Q: The target is a beta-lactamase from an unclassified Sulfurovum, possibly just one domain of it.

Target sequence: MATLQEAIDAFNNNELELSFKLFHELKSTNDADVLFYIGLHYKEGYGTAVDMDNALYYWKKANNKGSLDAKYRLLEITQTTSQCCKN

Starting minibinder: SPEAEEAVREIIRRAEKNLELFSNPEAREIFLDFLFDSALEEAASGGDPELAELLREARQEIFHN

Co-folded model of the target and the binder:
């Protein structure tokens, strides 16, 4: 089984198909960081087609496991529904 | 209160926009649940029962209750 650092290294090396595969191998750990990265891959289309439904699903799970990164991404989405920038 | 009503209108606006980001009814429900849970938590922390009630009513209307 890949380690979290190995998956992150693949992501940072722009090996996005490998990164997506490694994070999915780690999915069974239910690690909050793993779930967050899966959501990020779906949101941005890293190694997979863009899929906002899955991005939301995994980020909600990550948030339930204590991922602050996932919480901020979910909140960021709520802020994009305003007309012009609030700031 | 005007502040509570404005907060609820903003949440409804965000909810309506989020339908455009998601095509799956389950995903829409998950995100709306997060949106309203976050807003209700804030209202409870601030001791604002009017806001909490308005949020519950808006949530029911979005889910057609």
């Amino acid at each position: 089984m890949a380690t979290l650092q190995e998956a992150i290294d693949a992501f940072n090396n722009n090996e996005l198909e490998l990164s997506f595969k490694l994070f999915h191998e780690l999915k069974s750990t239910n690690d909050a960081d793993v779930l967050f990265y899966i959501g990020l891959h779906y949101k941005e289309g890293y190694g997979t087609a863009v899929d906002m439904d899955n991005a939301l699903y995994y980020w909600k799970k990550a948030n339930n496991k204590g991922s602050l990164d996932a919480k901020y991404r979910l909140l960021e989405i709520t802020q994009t529904t305003s007309q012009c920038c609030k700031n | 209160s005007p502040e509570a009503e404005e907060a609820v209108r903003e949440i409804i606006r965000r909810a309506e926009k989020n339908l455009e980001l998601f095509s799956n009814p389950e995903a829409r429900e998950i995100f709306l649940d997060f949106l309203f849970d976050s807003a209700l938590e804030e209202a409870a922390s601030g001791g604002d029962p009017e806001l909490a009630e308005l949020l519950r009513e808006a949530r029911q209307e979005i889910f057609h209750n």

A: All structures and binding changes here come from a computational model, with nothing measured.

Q: What happens when the binder takes A to F at position 27, F to W at 31 and F to Y at 34?

A: The variant is predicted to impair binding relative to the starting design, our initial reference. In the binder's second helix, A27 rests against target D53, F31 against L56, I77 and T78, and F34 against K60, L74 and L75. The enlarged side chains may crowd this surface, but the variant has no reliable placement, and no single substitution can be blamed.

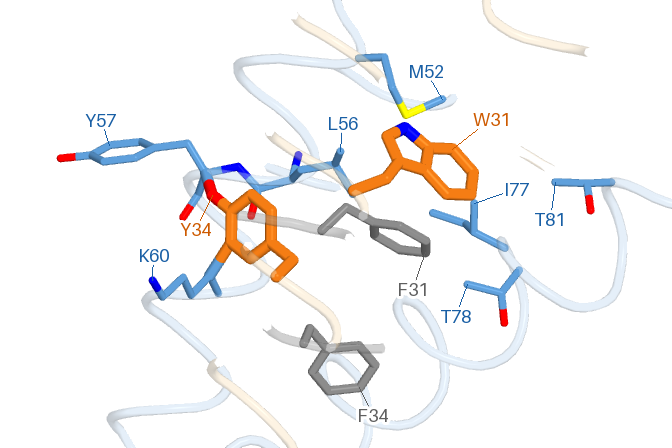
F to Y at 34 and F to W at 31 near target L56, K60, I77 and T78, with old side chains gray, new ones orange and target residues blue. Here and below, any dashes link polar atoms that lie close in one sampled model; the text follows the consensus of the predictions, so the two can differ.

Q: And S to A at position 45?

A: The prediction is essentially unchanged. Neither side chain makes a lasting target contact from this part of the second helix.

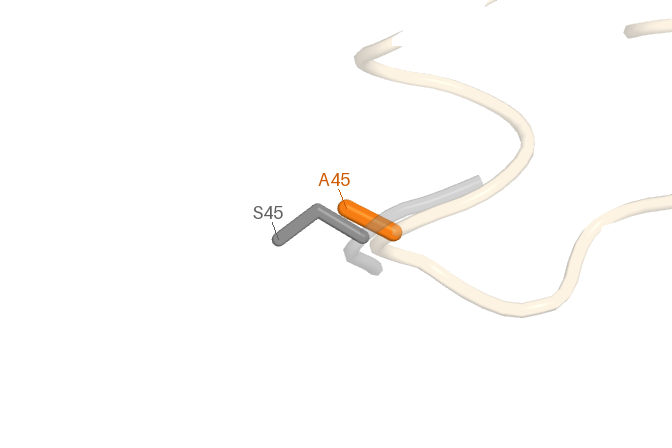
S to A at 45, with no target residue close enough to draw.

Q: What about L to K at 21, F to W at 22 and F to Y at 31?

A: That scores below the reference. Binder L21, in the first helix, grazes target M52 and I77, while F22, in the following loop, lies against M52, D53 and L56. Adding charge, bulk and a hydroxyl around largely nonpolar contacts may be costly, though the new arrangement is too uncertain to tell.

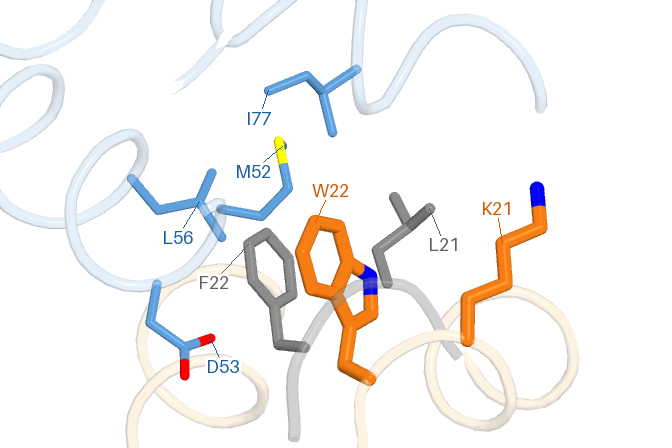
F to W at 22 and L to K at 21, with target M52, D53, L56 and I77.

Q: How does R to E at 14 fare with F to H at 22 and F to W at 34?

A: It is a predicted loss, with no dependable binding geometry. Binder R14, which brushes target T78 from the first helix, reverses its charge, while position 22 turns more polar and 34 bulkier. Any of these could contribute.

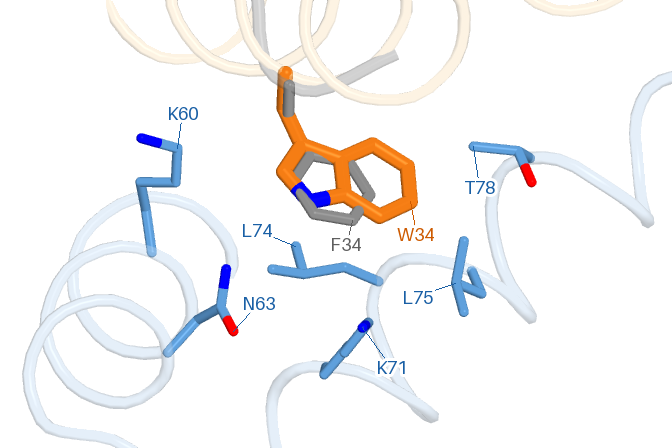
F to W at 34, laid onto the earlier design's pose, near target K60, L74, L75 and T78.

Q: What does R to Q at 13 do?

A: It scores level with the reference. Binder R13, in the first helix, only skims target Q83. Glutamine drops that contact, which seems to matter little.

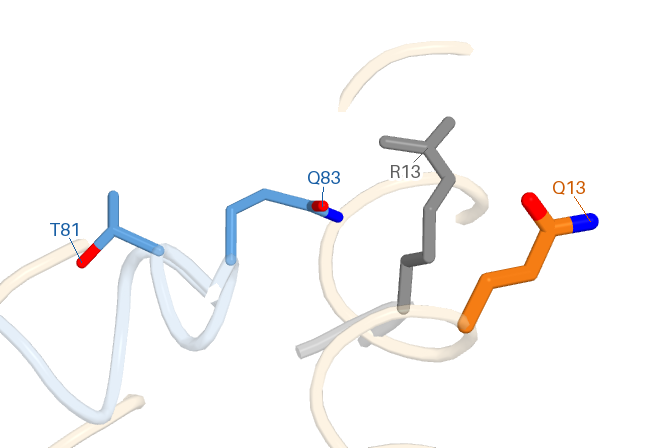
R to Q at 13, with target T81 and Q83.

Q: And F to L at 31 alone?

A: The prediction puts it behind, and the binder no longer settles convincingly on the target. Leucine is still hydrophobic, but probably cannot fill the space among target L56, I77 and T78 as the flat phenyl ring does.

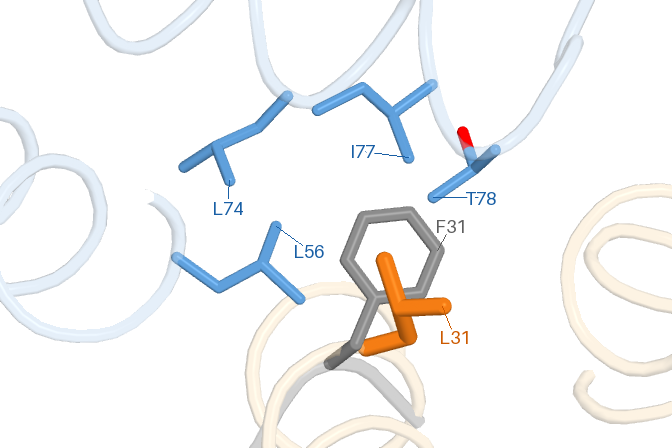
F to L at 31, with target L56, L74, I77 and T78.

Q: What about the same substitution, F to L, at 34?

A: Predicted binding stays about the same. The binder shifts, and leucine keeps the contact with target L74 while giving up K60 and L75. A ring appears dispensable here, but the reference is still the starting design.

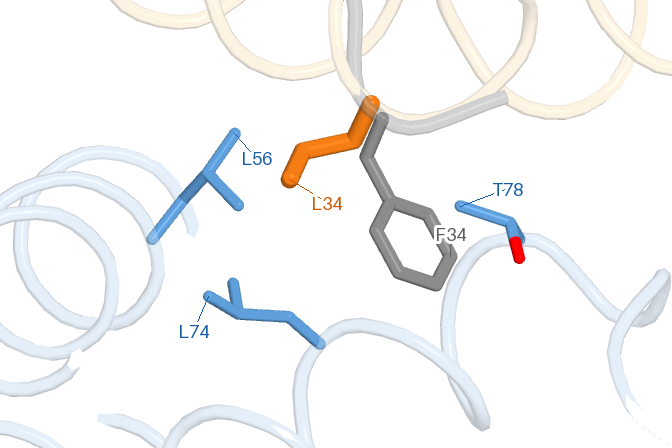
F to L at 34, with the old binder laid onto the new pose, near target L56, L74 and T78.

Q: What comes of R to A at 14, L to I at 21, S to Y at 23 and A to T at 27?

A: Together they are predicted to impair binding. In the reference, the binder's loop residue S23 hydrogen bonds to target D53 through both backbone and side chain, with A27 close by. Tyrosine and threonine may disrupt that close fit, but the combined changes and an uncertain placement leave the cause open.

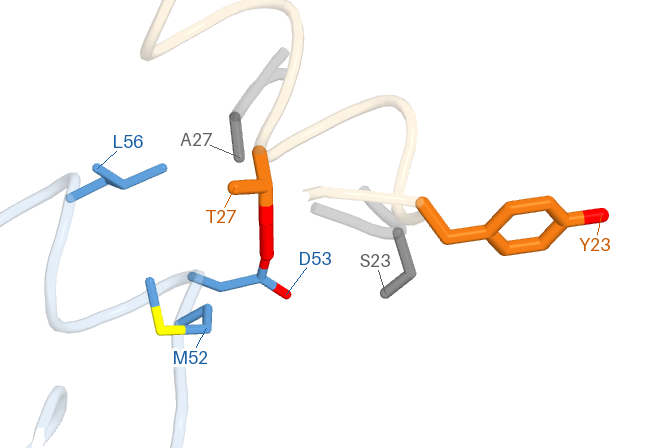
A to T at 27 and S to Y at 23, with target M52, D53 and L56.

Q: How about R to N at 13?

A: There is no appreciable predicted change. Asparagine loses the faint touch on target Q83, and binder R14 picks up a contact with Q79. The reference stands.

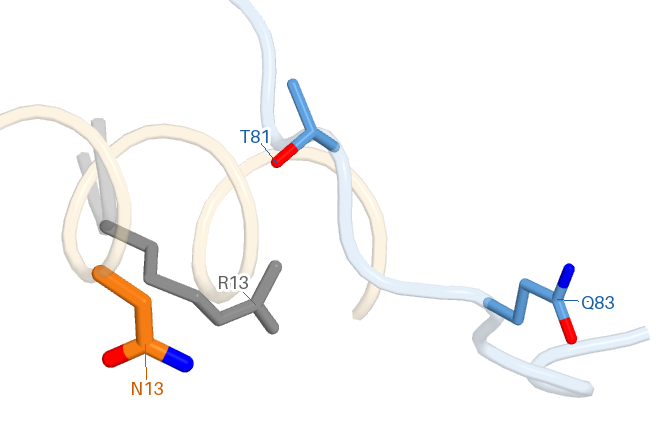
R to N at 13, with target T81 and Q83.

Q: And F to L at 63?

A: This scores about even, so it is not kept. The position is in the binder's third helix, and neither residue consistently reaches the target.

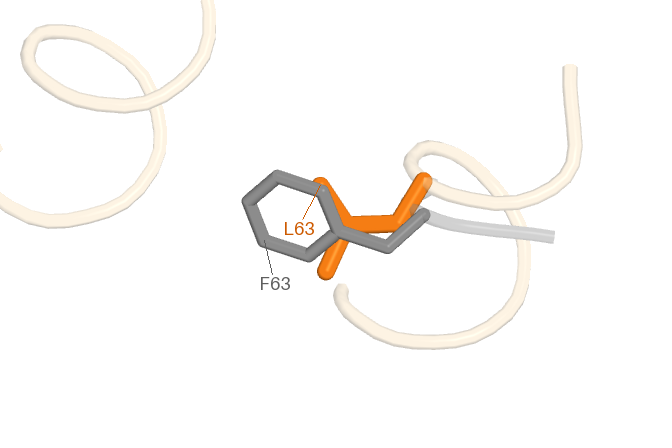
F to L at 63, with no target residue within drawing range.

Q: What does I to D at 30 do?

A: It is predicted to improve binding and becomes the reference. Isoleucine, in the second helix, leans on target L56 and K60. Aspartate leaves L56 but stays against K60, and its backbone hydrogen bonds to that lysine. Binder N24 also gains a hydrogen bond to target D53. A negative side chain plausibly suits the positive K60 better than a hydrocarbon does.

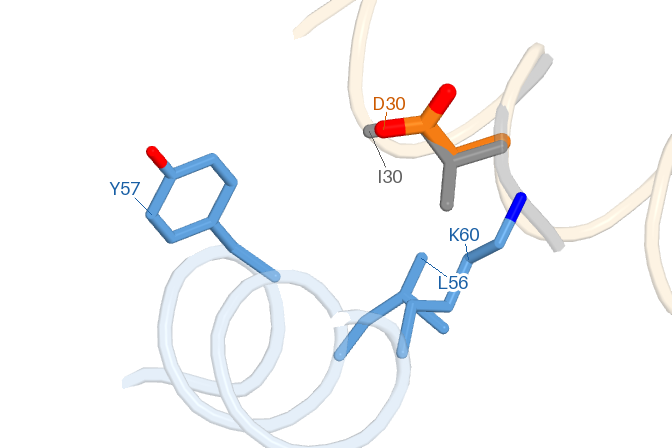
I to D at 30, with target L56, Y57 and K60.

Q: With D30 in place, what about F to K at 22?

A: The predicted loss is large, and no trustworthy placement remains. Binder F22 covers target M52 and L56, both hydrophobic, and a flexible, charged lysine is probably a poor substitute for that cover. The variants with tryptophan or histidine here also fell behind, though they carried other changes.

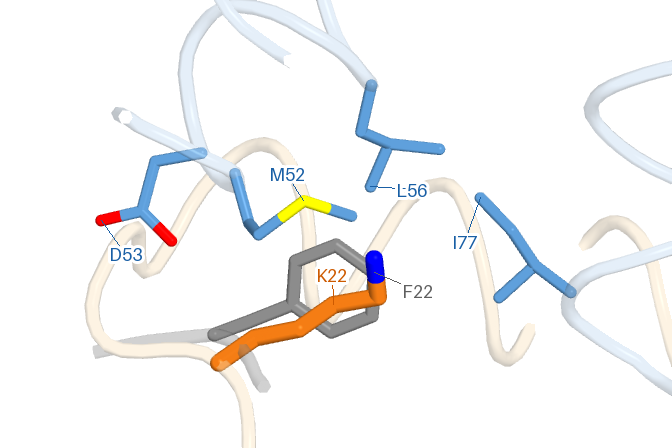
F to K at 22, laid onto the earlier design's pose, with target M52, D53, L56 and I77.

Q: What about N to K at 18, F to L at 34 and S to V at 38?

A: This variant comes out ahead in the prediction, and all three carry forward. In the first helix, N18 hydrogen bonds to the backbone of target I77, and the longer lysine reaches the backbone of Q79 too. L34 keeps target L74 and T78 but releases L75, while V38 lightly touches T78 as well as the L75 that serine grazed.

Elsewhere, binder R14 gains a hydrogen bond to the backbone of target T80, and D30 loses its backbone bond to K60. Leucine at 34 was neutral earlier, so the other substitutions or the combination may be responsible.

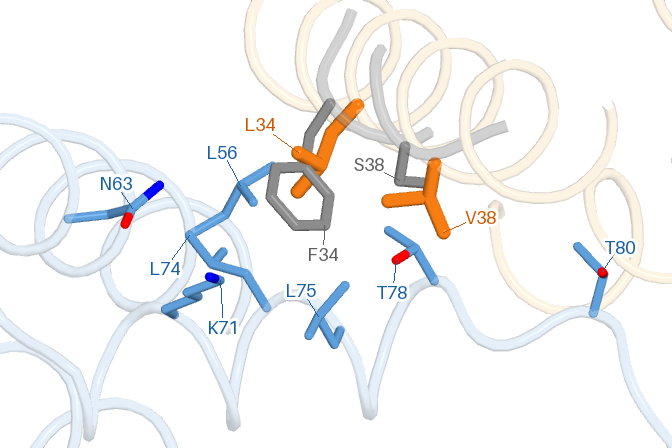
F to L at 34 and S to V at 38, near target L74, L75, T78 and T80.

Q: And then L to V at 34?

A: Valine scores below the new reference. It contacts target K60 in place of L74 and T78. Binder K18 and V38 gain contacts with Q79 and T80 respectively, but the hydrogen bonds from R14 to T80 and K18 to Q79 disappear, as does L35's contact with T80. Valine may be too short to reach L74, which both leucine and phenylalanine touch.

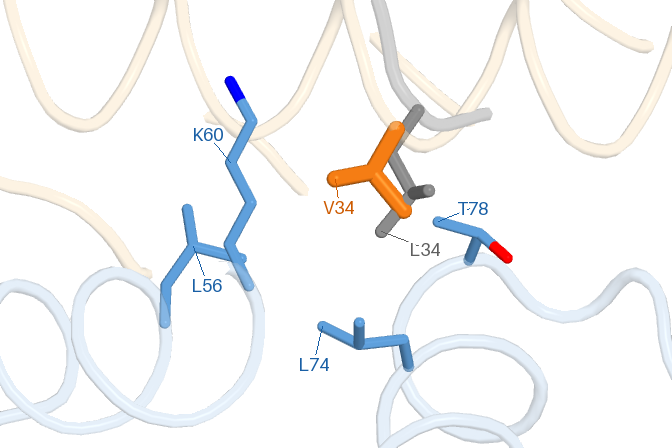
L to V at 34, with target L56, K60, L74 and T78.

Q: What does N to Q at 65 change?

A: Next to nothing in the prediction. This is the binder's last residue, and neither amide holds a contact with the target.

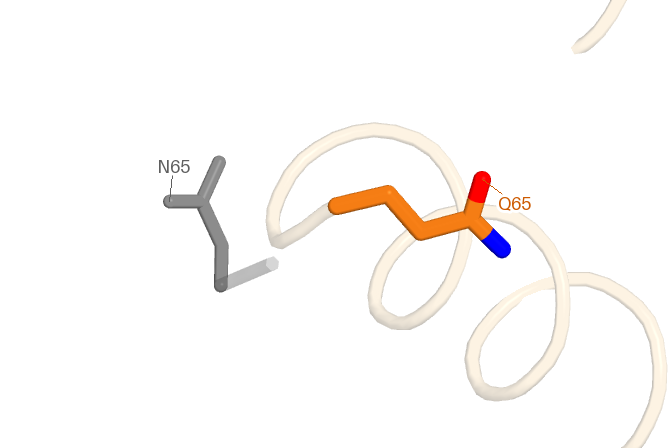
N to Q at 65, with the old binder laid onto the new pose and no target residue near enough to draw.

Q: How about I to L at 11, K to Y at 18 and F to W at 31?

A: That falls far behind in the prediction, with no credible bound arrangement. In the reference, binder I11 meets target T80 from the first helix, K18 bonds to the backbone of I77 and Q79, and F31 sits on T78. Tyrosine may not reproduce lysine's bonds, and every replacement of F31 has been in a losing variant, but the effects cannot be separated.

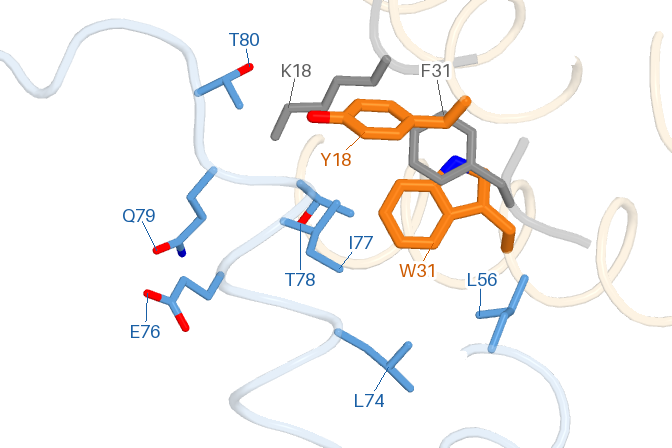
K to Y at 18 and F to W at 31, near target L56, I77, T78, Q79 and T80.

Q: What does F to L at 63 do on the present reference?

A: This time it is a predicted gain, and it is kept. Neither residue engages the target steadily, so the contacts do not explain why the outcome differs from before.

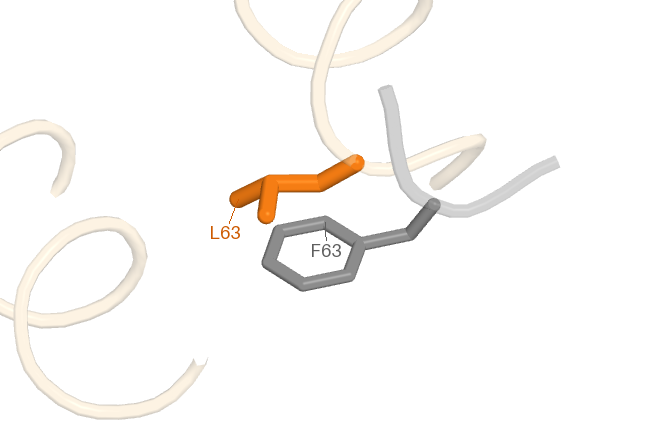
F to L at 63, with no target residue close enough to show.

Q: And R to A at 14, N to S at 24, G to A at 46 and D to M at 48?

A: The variant scores above the reference and replaces it. Alanine gives up R14's hydrogen bond to the backbone of target T80 and its contacts with T80 and Q83. In the binder's loop, S24 keeps the backbone hydrogen bond to target D53 and adds one from its side chain. Positions 46 and 48 make no regular target contact before or after.

Serine's hydroxyl may suit D53, and alanine at 46 may steady the second helix, but neither is tested alone. Alanine at 14 also appeared in a losing variant, so its own effect is unclear.

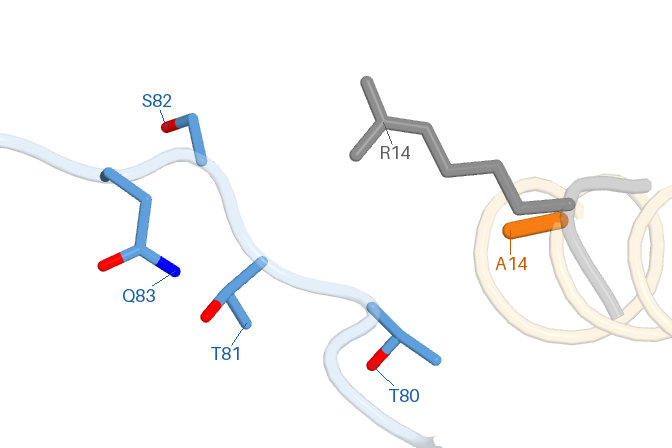
R to A at 14, with target T80, T81, S82 and Q83.

Q: Which design is best overall?

A: That last variant, which scores far above the start and has a confidently predicted interface. It carries A14, K18, S24, D30, L34, V38, A46, M48 and L63.

Final sequence: SPEAEEAVREIIRAAEKKLELFSSPEAREDFLDLLFDVALEEAASAGMPELAELLREARQEILHN

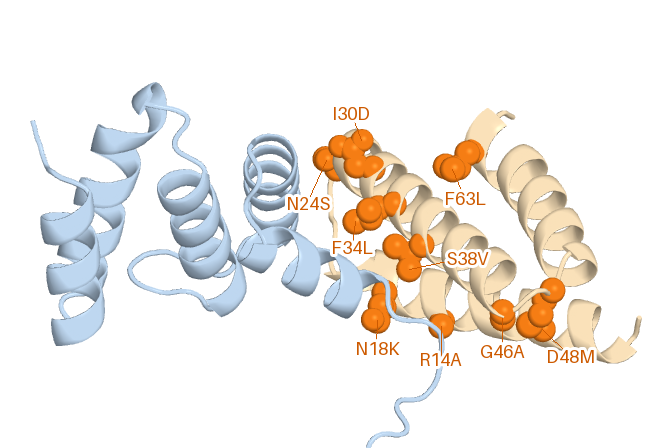
The final complex, with the target pale blue, the binder pale orange and side chains that differ from the start as orange spheres.

Q: What does this target want from a binder?

A: The predictions favor a hydrophobic core with polar contacts around it. Phenylalanine at binder position 22 covers target M52 and L56, beside L21 on M52, and phenylalanine at 31 meets I77 and T78. Position 34 suits leucine or phenylalanine, long enough to reach L74. Nonpolar I11, L35 and V38 extend the surface over target L75, T78 and T80.

Among the polar contacts, the favored design has serines at 23 and 24 hydrogen bonding to target D53, with a small alanine at 27 alongside. Aspartate at 30 forms a salt bridge with target K60, and lysine at 18 bonds to the backbone of I77. The support for K18, S24 and V38 comes only from combined substitutions.

The predictions argue most directly against lysine at 22, leucine at 31 and valine at 34. Larger aromatics at those positions, or bulk beside target D53, also look unfavorable, though they appear only alongside other changes.